User: An aspartate sits on a strand of my target, offering hydrogen bonds right beside a hydrophobic patch. The protein is a putative hemocin immunity protein from Brucella, possibly just one domain, and my binder is a nanobody.

Target: MEANGKIGPHQGIELKLMLEGKKPLAKFAADNGITAEQLGDADFAPYVKSGRIKQFTVQKFDGFVEWRIYCLPGEEWRAKLCVLMLEKGDDPYFRNLFDENDLHRIDGALLGYEKSDVEFFIETITKRRMQLTGQSI

Starting nanobody: QVQLVESGGGLVQPGGSLRLSCAASGSDGILYTMGWYRQAPGEQRESVASMYDNGVTYYADSVKGRFTISRDNAKNTVALQMNSLKPEDTAVYYCHASEVRGFLYFMYWGQGTQVTVSS

The predicted pose of the binder on its target:
Amino acid sequence: MEANGKIGPHQGIELKLMLEGKKPLAKFAADNGITAEQLGDADFAPYVKSGRIKQFTVQKFDGFVEWRIYCLPGEEWRAKLCVLMLEKGDDPYFRNLFDENDLHRIDGALLGYEKSDVEFFIETITKRRMQLTGQSI
Amino acid sequence: QVQLVESGGGLVQPGGSLRLSCAASGSDGILYTMGWYRQAPGEQRESVASMYDNGVTYYADSVKGRFTISRDNAKNTVALQMNSLKPEDTAVYYCHASEVRGFLYFMYWGQGTQVTVSS
């Protein structure tokens, strides 16, 4: 599933788009208590075995969260950058190098979303954040 | 910063029903997971039920067929309908939510609500 909700039209069709060569990378966060069959990424397994799709994983919070990252052959640089970003995400020094919206742009670019879908997502969450901030004051 | 407010706990007889509710505030989007954990005295906190933003659900084996989770993504609320309650279900129930923002994963917990199943 897409991080922080829905950026655009790829949710639920990631594998299809990847097999068609239209999406270079997908990532899924599995929390404690869910299997790949339940989360919906179990169907990637045959393609990982055959080498049509490459898989990477990142464990967080003592294994409570397992990020699974899938990429097309030749797109491993995307997956490696995604792994680095996920591993460093809790480090305040790393986070302070980037505006949050720039992290969303990096995420969307790695996942193969159109820039307009990423910017629409950013605009949407920015408007909602302004409403919540005003209410919190 | 997301805050979770839960309600609906209490005392009930074996075989009875309760409905727990939890509302999230402070999220600028749809939360990734929302669900319920529980902890009895002297035991570890355990997952009870969860629902992902796409509607996928998880239930612990001990509650399957008795508990039903439901979620309203637009309001960021989650509920747990608990039927056929047993003394073994006695615990503090915690609302749990997660949020994914780019490469970050955030976990949030409610304050807990006591559920007591006894005669």

How do they fit together?

Advisor: All structures and binding effects here are model predictions, not experimental findings. Numbering runs sequentially along each chain, without an antibody scheme. Your aspartate is target D31, contacted by binder Y52 in CDR2 and Y105 in CDR3. The neighboring patch includes target F61, F64 and V65, while binder F103 lies against the target's helices.

User: Taking the start as the running best, what does R101Y do in CDR3?

Advisor: Binder R101 sits near another positive charge, target R129. The substitution is predicted to leave the complex's stability about the same. The tyrosine packs against target G5, H104 and I125, but neither this nor removing the like charge brings a clear benefit, so R101 stays.

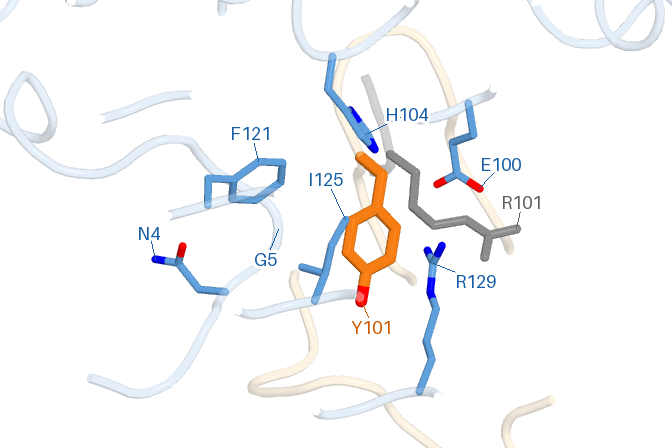
R101Y near target H104, I125 and R129, with the old side chain gray, the new one orange and target residues blue. These views use one predicted model apiece and draw its polar contacts as dashes; the text follows the consensus of the predictions, so the two can differ.

User: What about Y105A?

Advisor: Binder Y105 hydrogen-bonds to target D31 and packs against D31, F61 and V65. Alanine is predicted to destabilize the complex and is dropped. Of those partners it keeps only F61. Despite new contacts elsewhere, a methyl group probably cannot replace a ring that covers hydrophobic surface while presenting a hydroxyl to the aspartate.

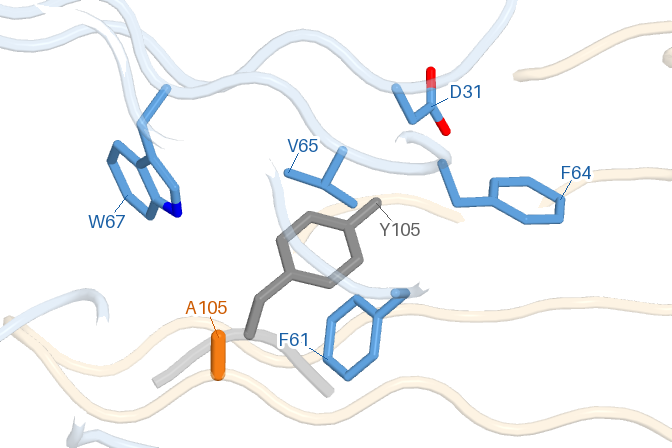
Y105A with target D31, F61, F64 and V65.

User: And G26A+R101N+Y105R?

Advisor: Binder G26, in CDR1, grazes target L132, R101 is near target R129, and Y105 spans the aspartate and hydrophobic patch. This mutant is predicted to destabilize the complex greatly and is discarded. No reliable binding arrangement emerges, so its contacts are unknown. Losing Y105 is a plausible cause, given the alanine result, but the other substitutions may contribute.

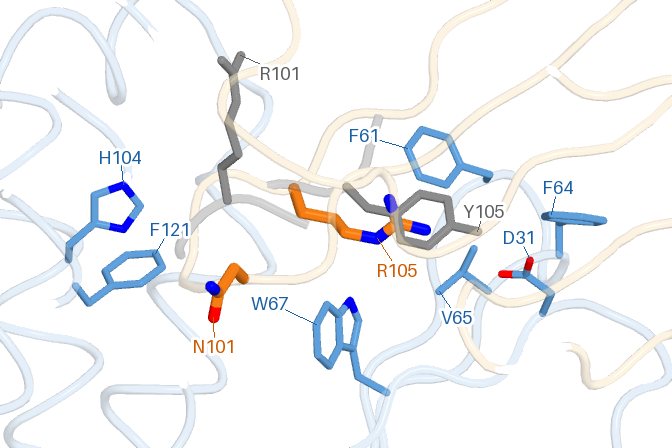
Y105R and R101N with target D31, F61, V65 and H104.

User: How does Y32K fare in CDR1?

Advisor: Binder Y32 packs against target M1 and A29 and hydrogen-bonds to the A29 backbone. Predicted stability hardly moves, so the tyrosine remains. Lysine gives up M1 but keeps both interactions with A29, suggesting that another long hydrogen-bond donor can do this job.

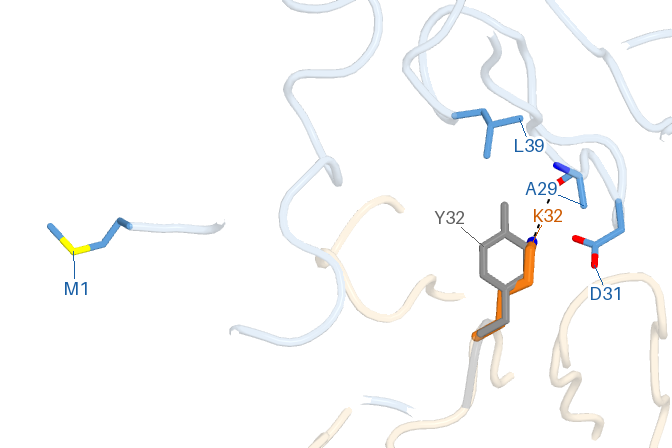
Y32K with target M1, A29 and D31.

User: What happens with E99T?

Advisor: Binder E99, in CDR3, has no consistent contact with the target. The mutant is predicted neither to stabilize nor to destabilize the complex and is not kept. Threonine finds no lasting partner either, which probably explains the indifference.

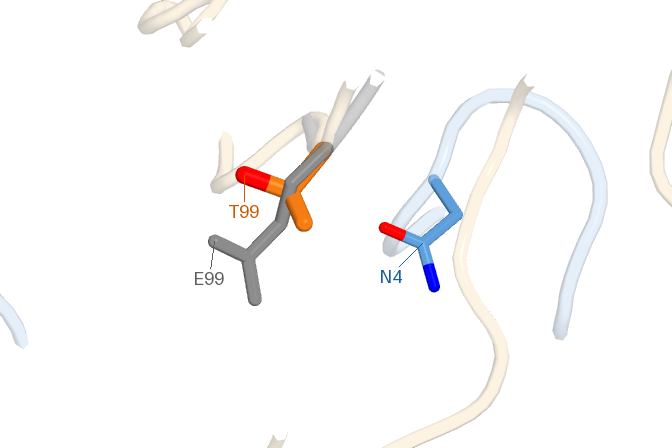
E99T with target N4.

User: What about Y58R in CDR2?

Advisor: Binder Y58 only brushes target Q38. Arginine is predicted to stabilize the complex, making this mutant the running best. It hydrogen-bonds to the backbone of target N32 and G33 and packs against I34 and Q38. Its length and donor-rich tip likely suit that loop's carbonyls, outweighing the packing lost by binder Y32 on target A29 and binder Y37 on target F64.

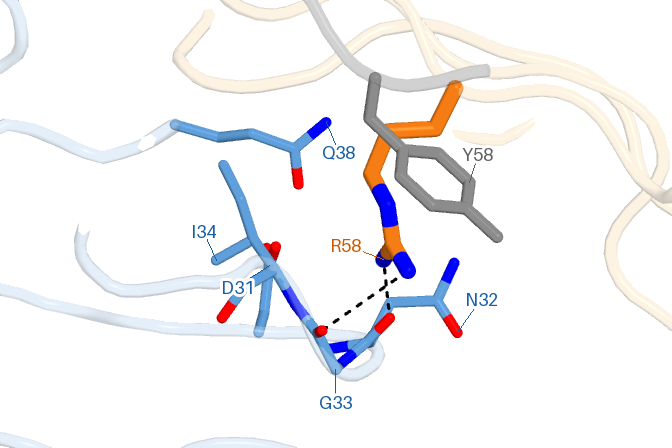
Y58R with target N32, G33, I34 and Q38.

User: With R58 in place, what does D53N+S98N+G102R do?

Advisor: Binder D53, in CDR2, hydrogen-bonds to target N4. In CDR3, S98 grazes target D31, and the G102 backbone bonds to target K27. Together the substitutions are predicted to destabilize the complex, so none is kept.

Binder N53 loses the N4 bond, and binder F103 loses target L110. Yet N98 gains a bond to target D31, while R102 keeps the K27 bond and adds a salt bridge to target D107 and a bond to H104. These contacts do not readily explain the result, though burying a large charged group may be costly.

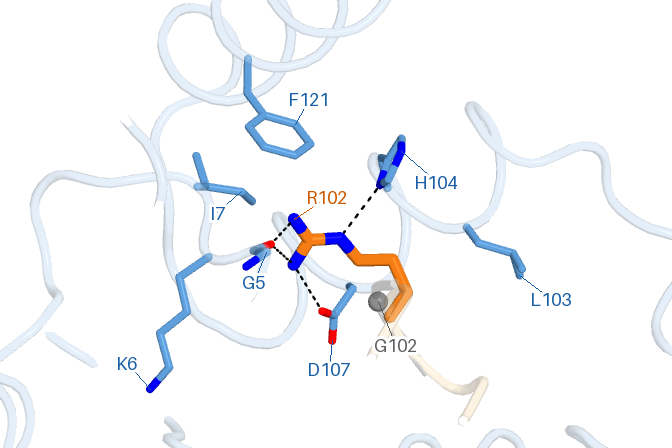
G102R with target L103, H104, D107 and F121.

User: And I30K+D53V+Y105G?

Advisor: Binder I30, in CDR1, lightly touches target M1, E2 and N4. D53 bonds to target N4, and Y105 bonds to target D31 beside the hydrophobic patch. A large destabilization is predicted, and the running best stands. The mutant has no trustworthy docked structure. Glycine removes the tyrosine side chain and may loosen CDR3, although its share cannot be separated out.

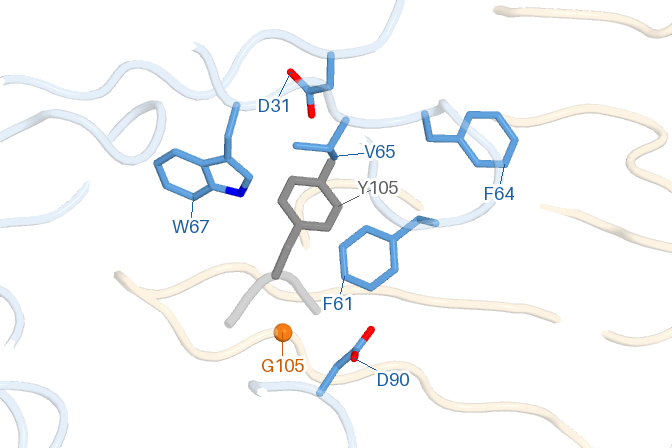
Y105G with target D31, F61, F64 and V65.

User: How about G26V+I30L+Y105W?

Advisor: Binder G26 and I30 make only glancing contacts, with target L132 and the N-terminus respectively, while Y105 contacts target D31, F61 and V65. The combination is predicted to destabilize the complex and is set aside.

V26 grazes target T133, and L30 packs against target R128. Tryptophan keeps the tyrosine's packing and adds target A29, but makes no hydrogen bond to D31. Binder Y52 also loses its bond to the D31 backbone. An aromatic ring alone may therefore be insufficient, though the CDR1 substitutions cloud the comparison.

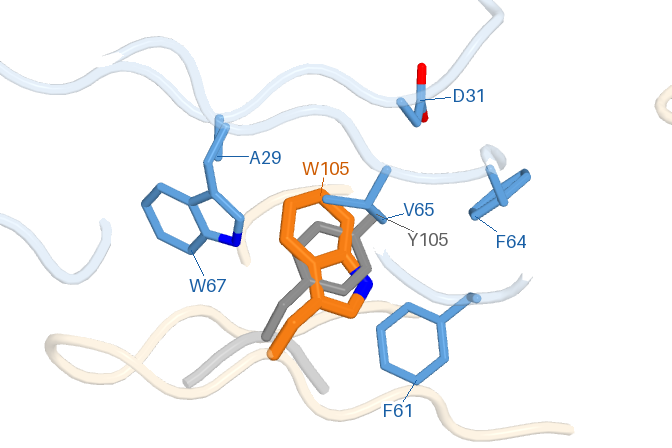
Y105W with target A29, D31, F61 and V65.

User: What does R58N+H96A+S98E do?

Advisor: Binder R58 bonds to the backbone of target N32 and G33, H96 in CDR3 has no persistent contact in the running best, and S98 skims target D31. The prediction is that this mutant strongly destabilizes the complex, so it goes no further.

N58 keeps only the G33 bond, A96 makes no steady contact, and E98 puts a negative charge against target D31. Repulsion there and the shorter reach at position 58 are both plausible causes.

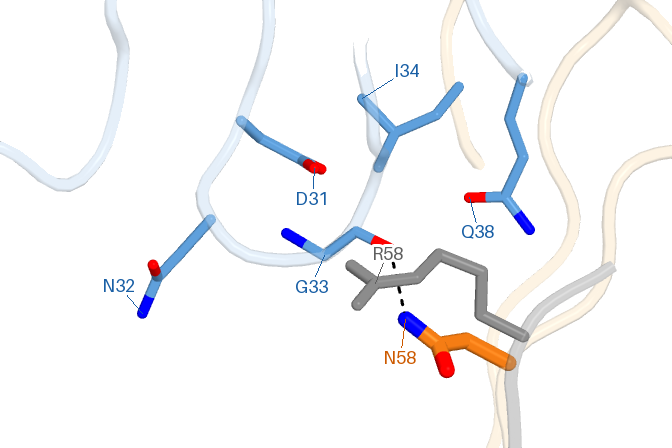
R58N with target N32, G33, I34 and Q38.

User: And I30T+Y52F+V56T?

Advisor: Binder I30 brushes the target's N-terminus. In CDR2, Y52 bonds to the side chain and backbone of target D31 and packs on I34, while V56 rests against target Q38. This set is predicted to stabilize the complex and becomes the running best.

F52 packs against target N32, I34 and Q38, T56 stays on Q38, and T30 grazes target I125. The Y52 hydrogen bonds vanish, as do those from R58 to the loop, but binder T33 now bonds to target D31 and binder Y32 packs on A29 and D31. The interface may settle into a better fit, though no single substitution can take the credit.

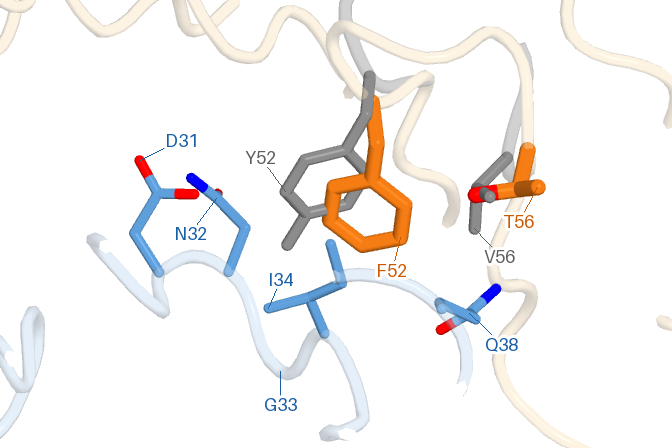
Y52F and V56T with target D31, N32, I34 and Q38.

User: From there, what about G26N+L104I+Y105D?

Advisor: Binder G26 skims target L132, and L104 in CDR3 packs against target G89 and R95. Y105 bonds to target D31 and now covers F64 as well as F61 and V65. The mutant is predicted to destabilize the complex severely and is rejected. Its placement is too uncertain to read contacts from. An aspartate at 105 would plausibly repel target D31 and cover the patch poorly, but it is not tested alone.

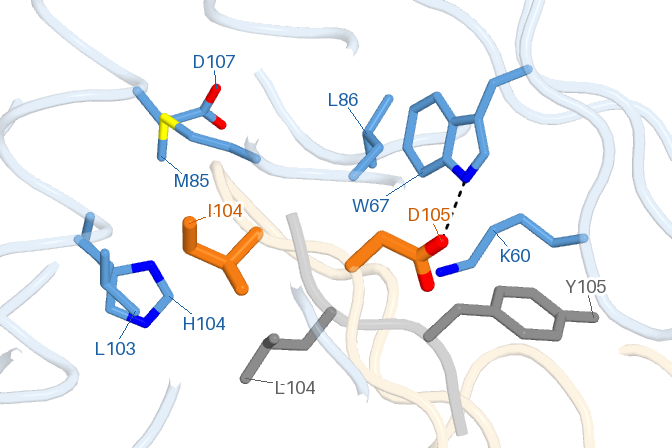
Y105D and L104I with target K60, W67, M85 and L86.

User: What happens with F103L?

Advisor: Binder F103 nestles among target K27, C82, M85, L86, L103, I106, D107 and L110. With leucine, predicted stability is essentially unchanged, and phenylalanine stays. The smaller side chain reaches only M85, L86 and D107, so partial hydrophobic filling of this pocket seems to suffice.

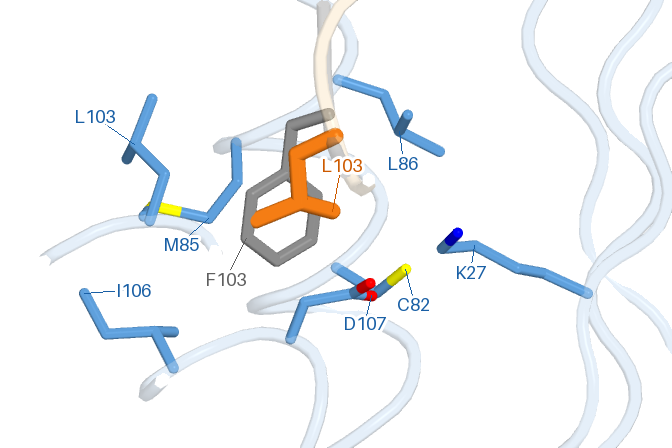
F103L with target C82, M85, L86 and D107.

User: And S27E+G29S+F103L?

Advisor: In CDR1, binder S27 and G29 graze target L132 and R128 respectively, while F103 occupies the pocket. No real change in stability is predicted, so the running best holds.

Neither E27 nor S29 engages the target consistently, and leucine packs against target M85, L86, L103 and D107. The salt bridges from binder D28 to target R129 and binder D53 to target K6 disappear, perhaps offset by gains such as a bond from binder T56 to target Q38.

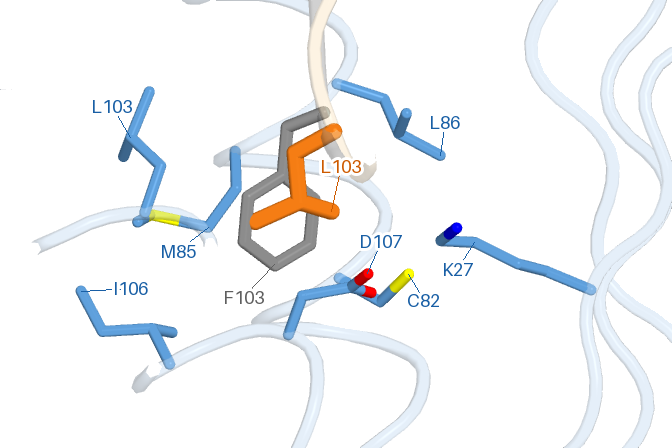
F103L with target M85, L86, L103 and D107.

User: How does L104V fare?

Advisor: Binder L104 lies against target G89 and R95. Valine is predicted to leave the complex about as stable as before and is not adopted. It retains both partners, so a shorter hydrophobic side chain appears adequate.

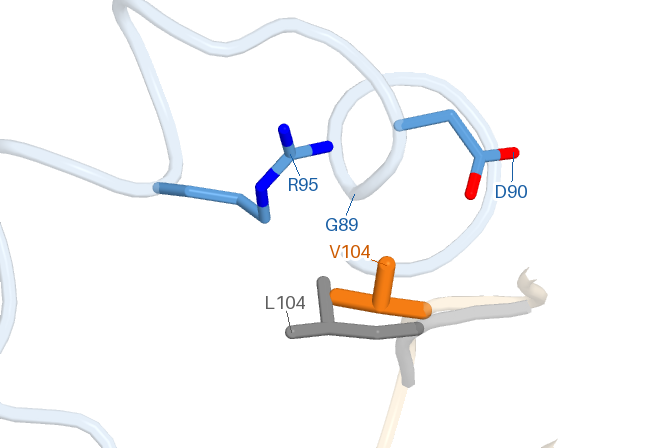
L104V with target G89, D90 and R95.

User: What about T30N?

Advisor: Binder T30 makes only slight contact with target I125. The substitution has no clear predicted effect on stability, and threonine stays. Asparagine packs against target A3 and N4 instead, near the chain's end, where contacts may be worth little.

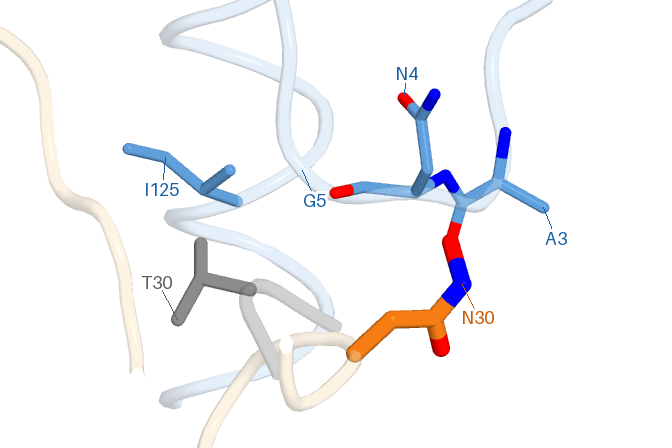
T30N with target A3, N4 and I125.

User: Which design comes out best overall?

Advisor: The one carrying I30T+Y52F+V56T+Y58R. Relative to the start, these substitutions are predicted to stabilize the complex greatly, and the modelled interface is confident.

Final nanobody: QVQLVESGGGLVQPGGSLRLSCAASGSDGTLYTMGWYRQAPGEQRESVASMFDNGTTRYADSVKGRFTISRDNAKNTVALQMNSLKPEDTAVYYCHASEVRGFLYFMYWGQGTQVTVSS

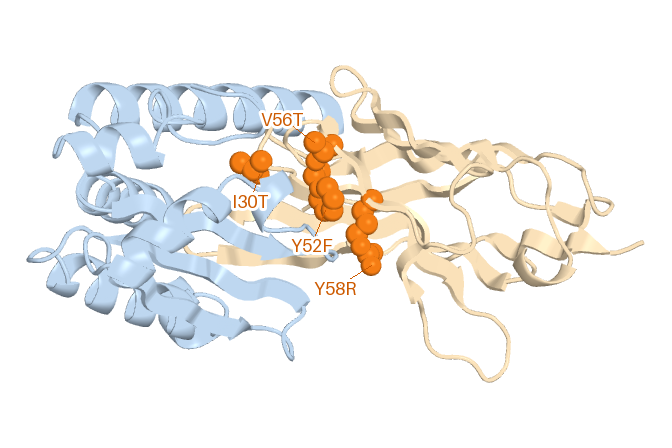
The final complex, with the target pale blue, the binder pale orange and side chains that differ from the start as orange spheres.

User: So what does this target want from a binder?

Advisor: The predictions favor hydrogen-bond donors around target D31, supplied by binder T33, S98 and Y105. Tyrosine at 105 has the strongest support, since it also covers target F61, F64 and V65. Every mutant replacing it fares worse, though only alanine is tested alone.

Along target N32 to Q38, they favor arginine at binder position 58, whose benefit is isolated even though its contacts later shift. F52 and T56 are supported only as a set with T30. Binder positions 103 and 104 suit hydrophobic side chains, with smaller ones tolerated, and position 32 accepts tyrosine or lysine. The single substitutions at 30, 99 and 101 make little difference.

The predictions argue against giving up Y105 and, less certainly because those mutants combine substitutions, against placing acidic residues beside target D31, shortening R58 or putting arginine at binder position 102.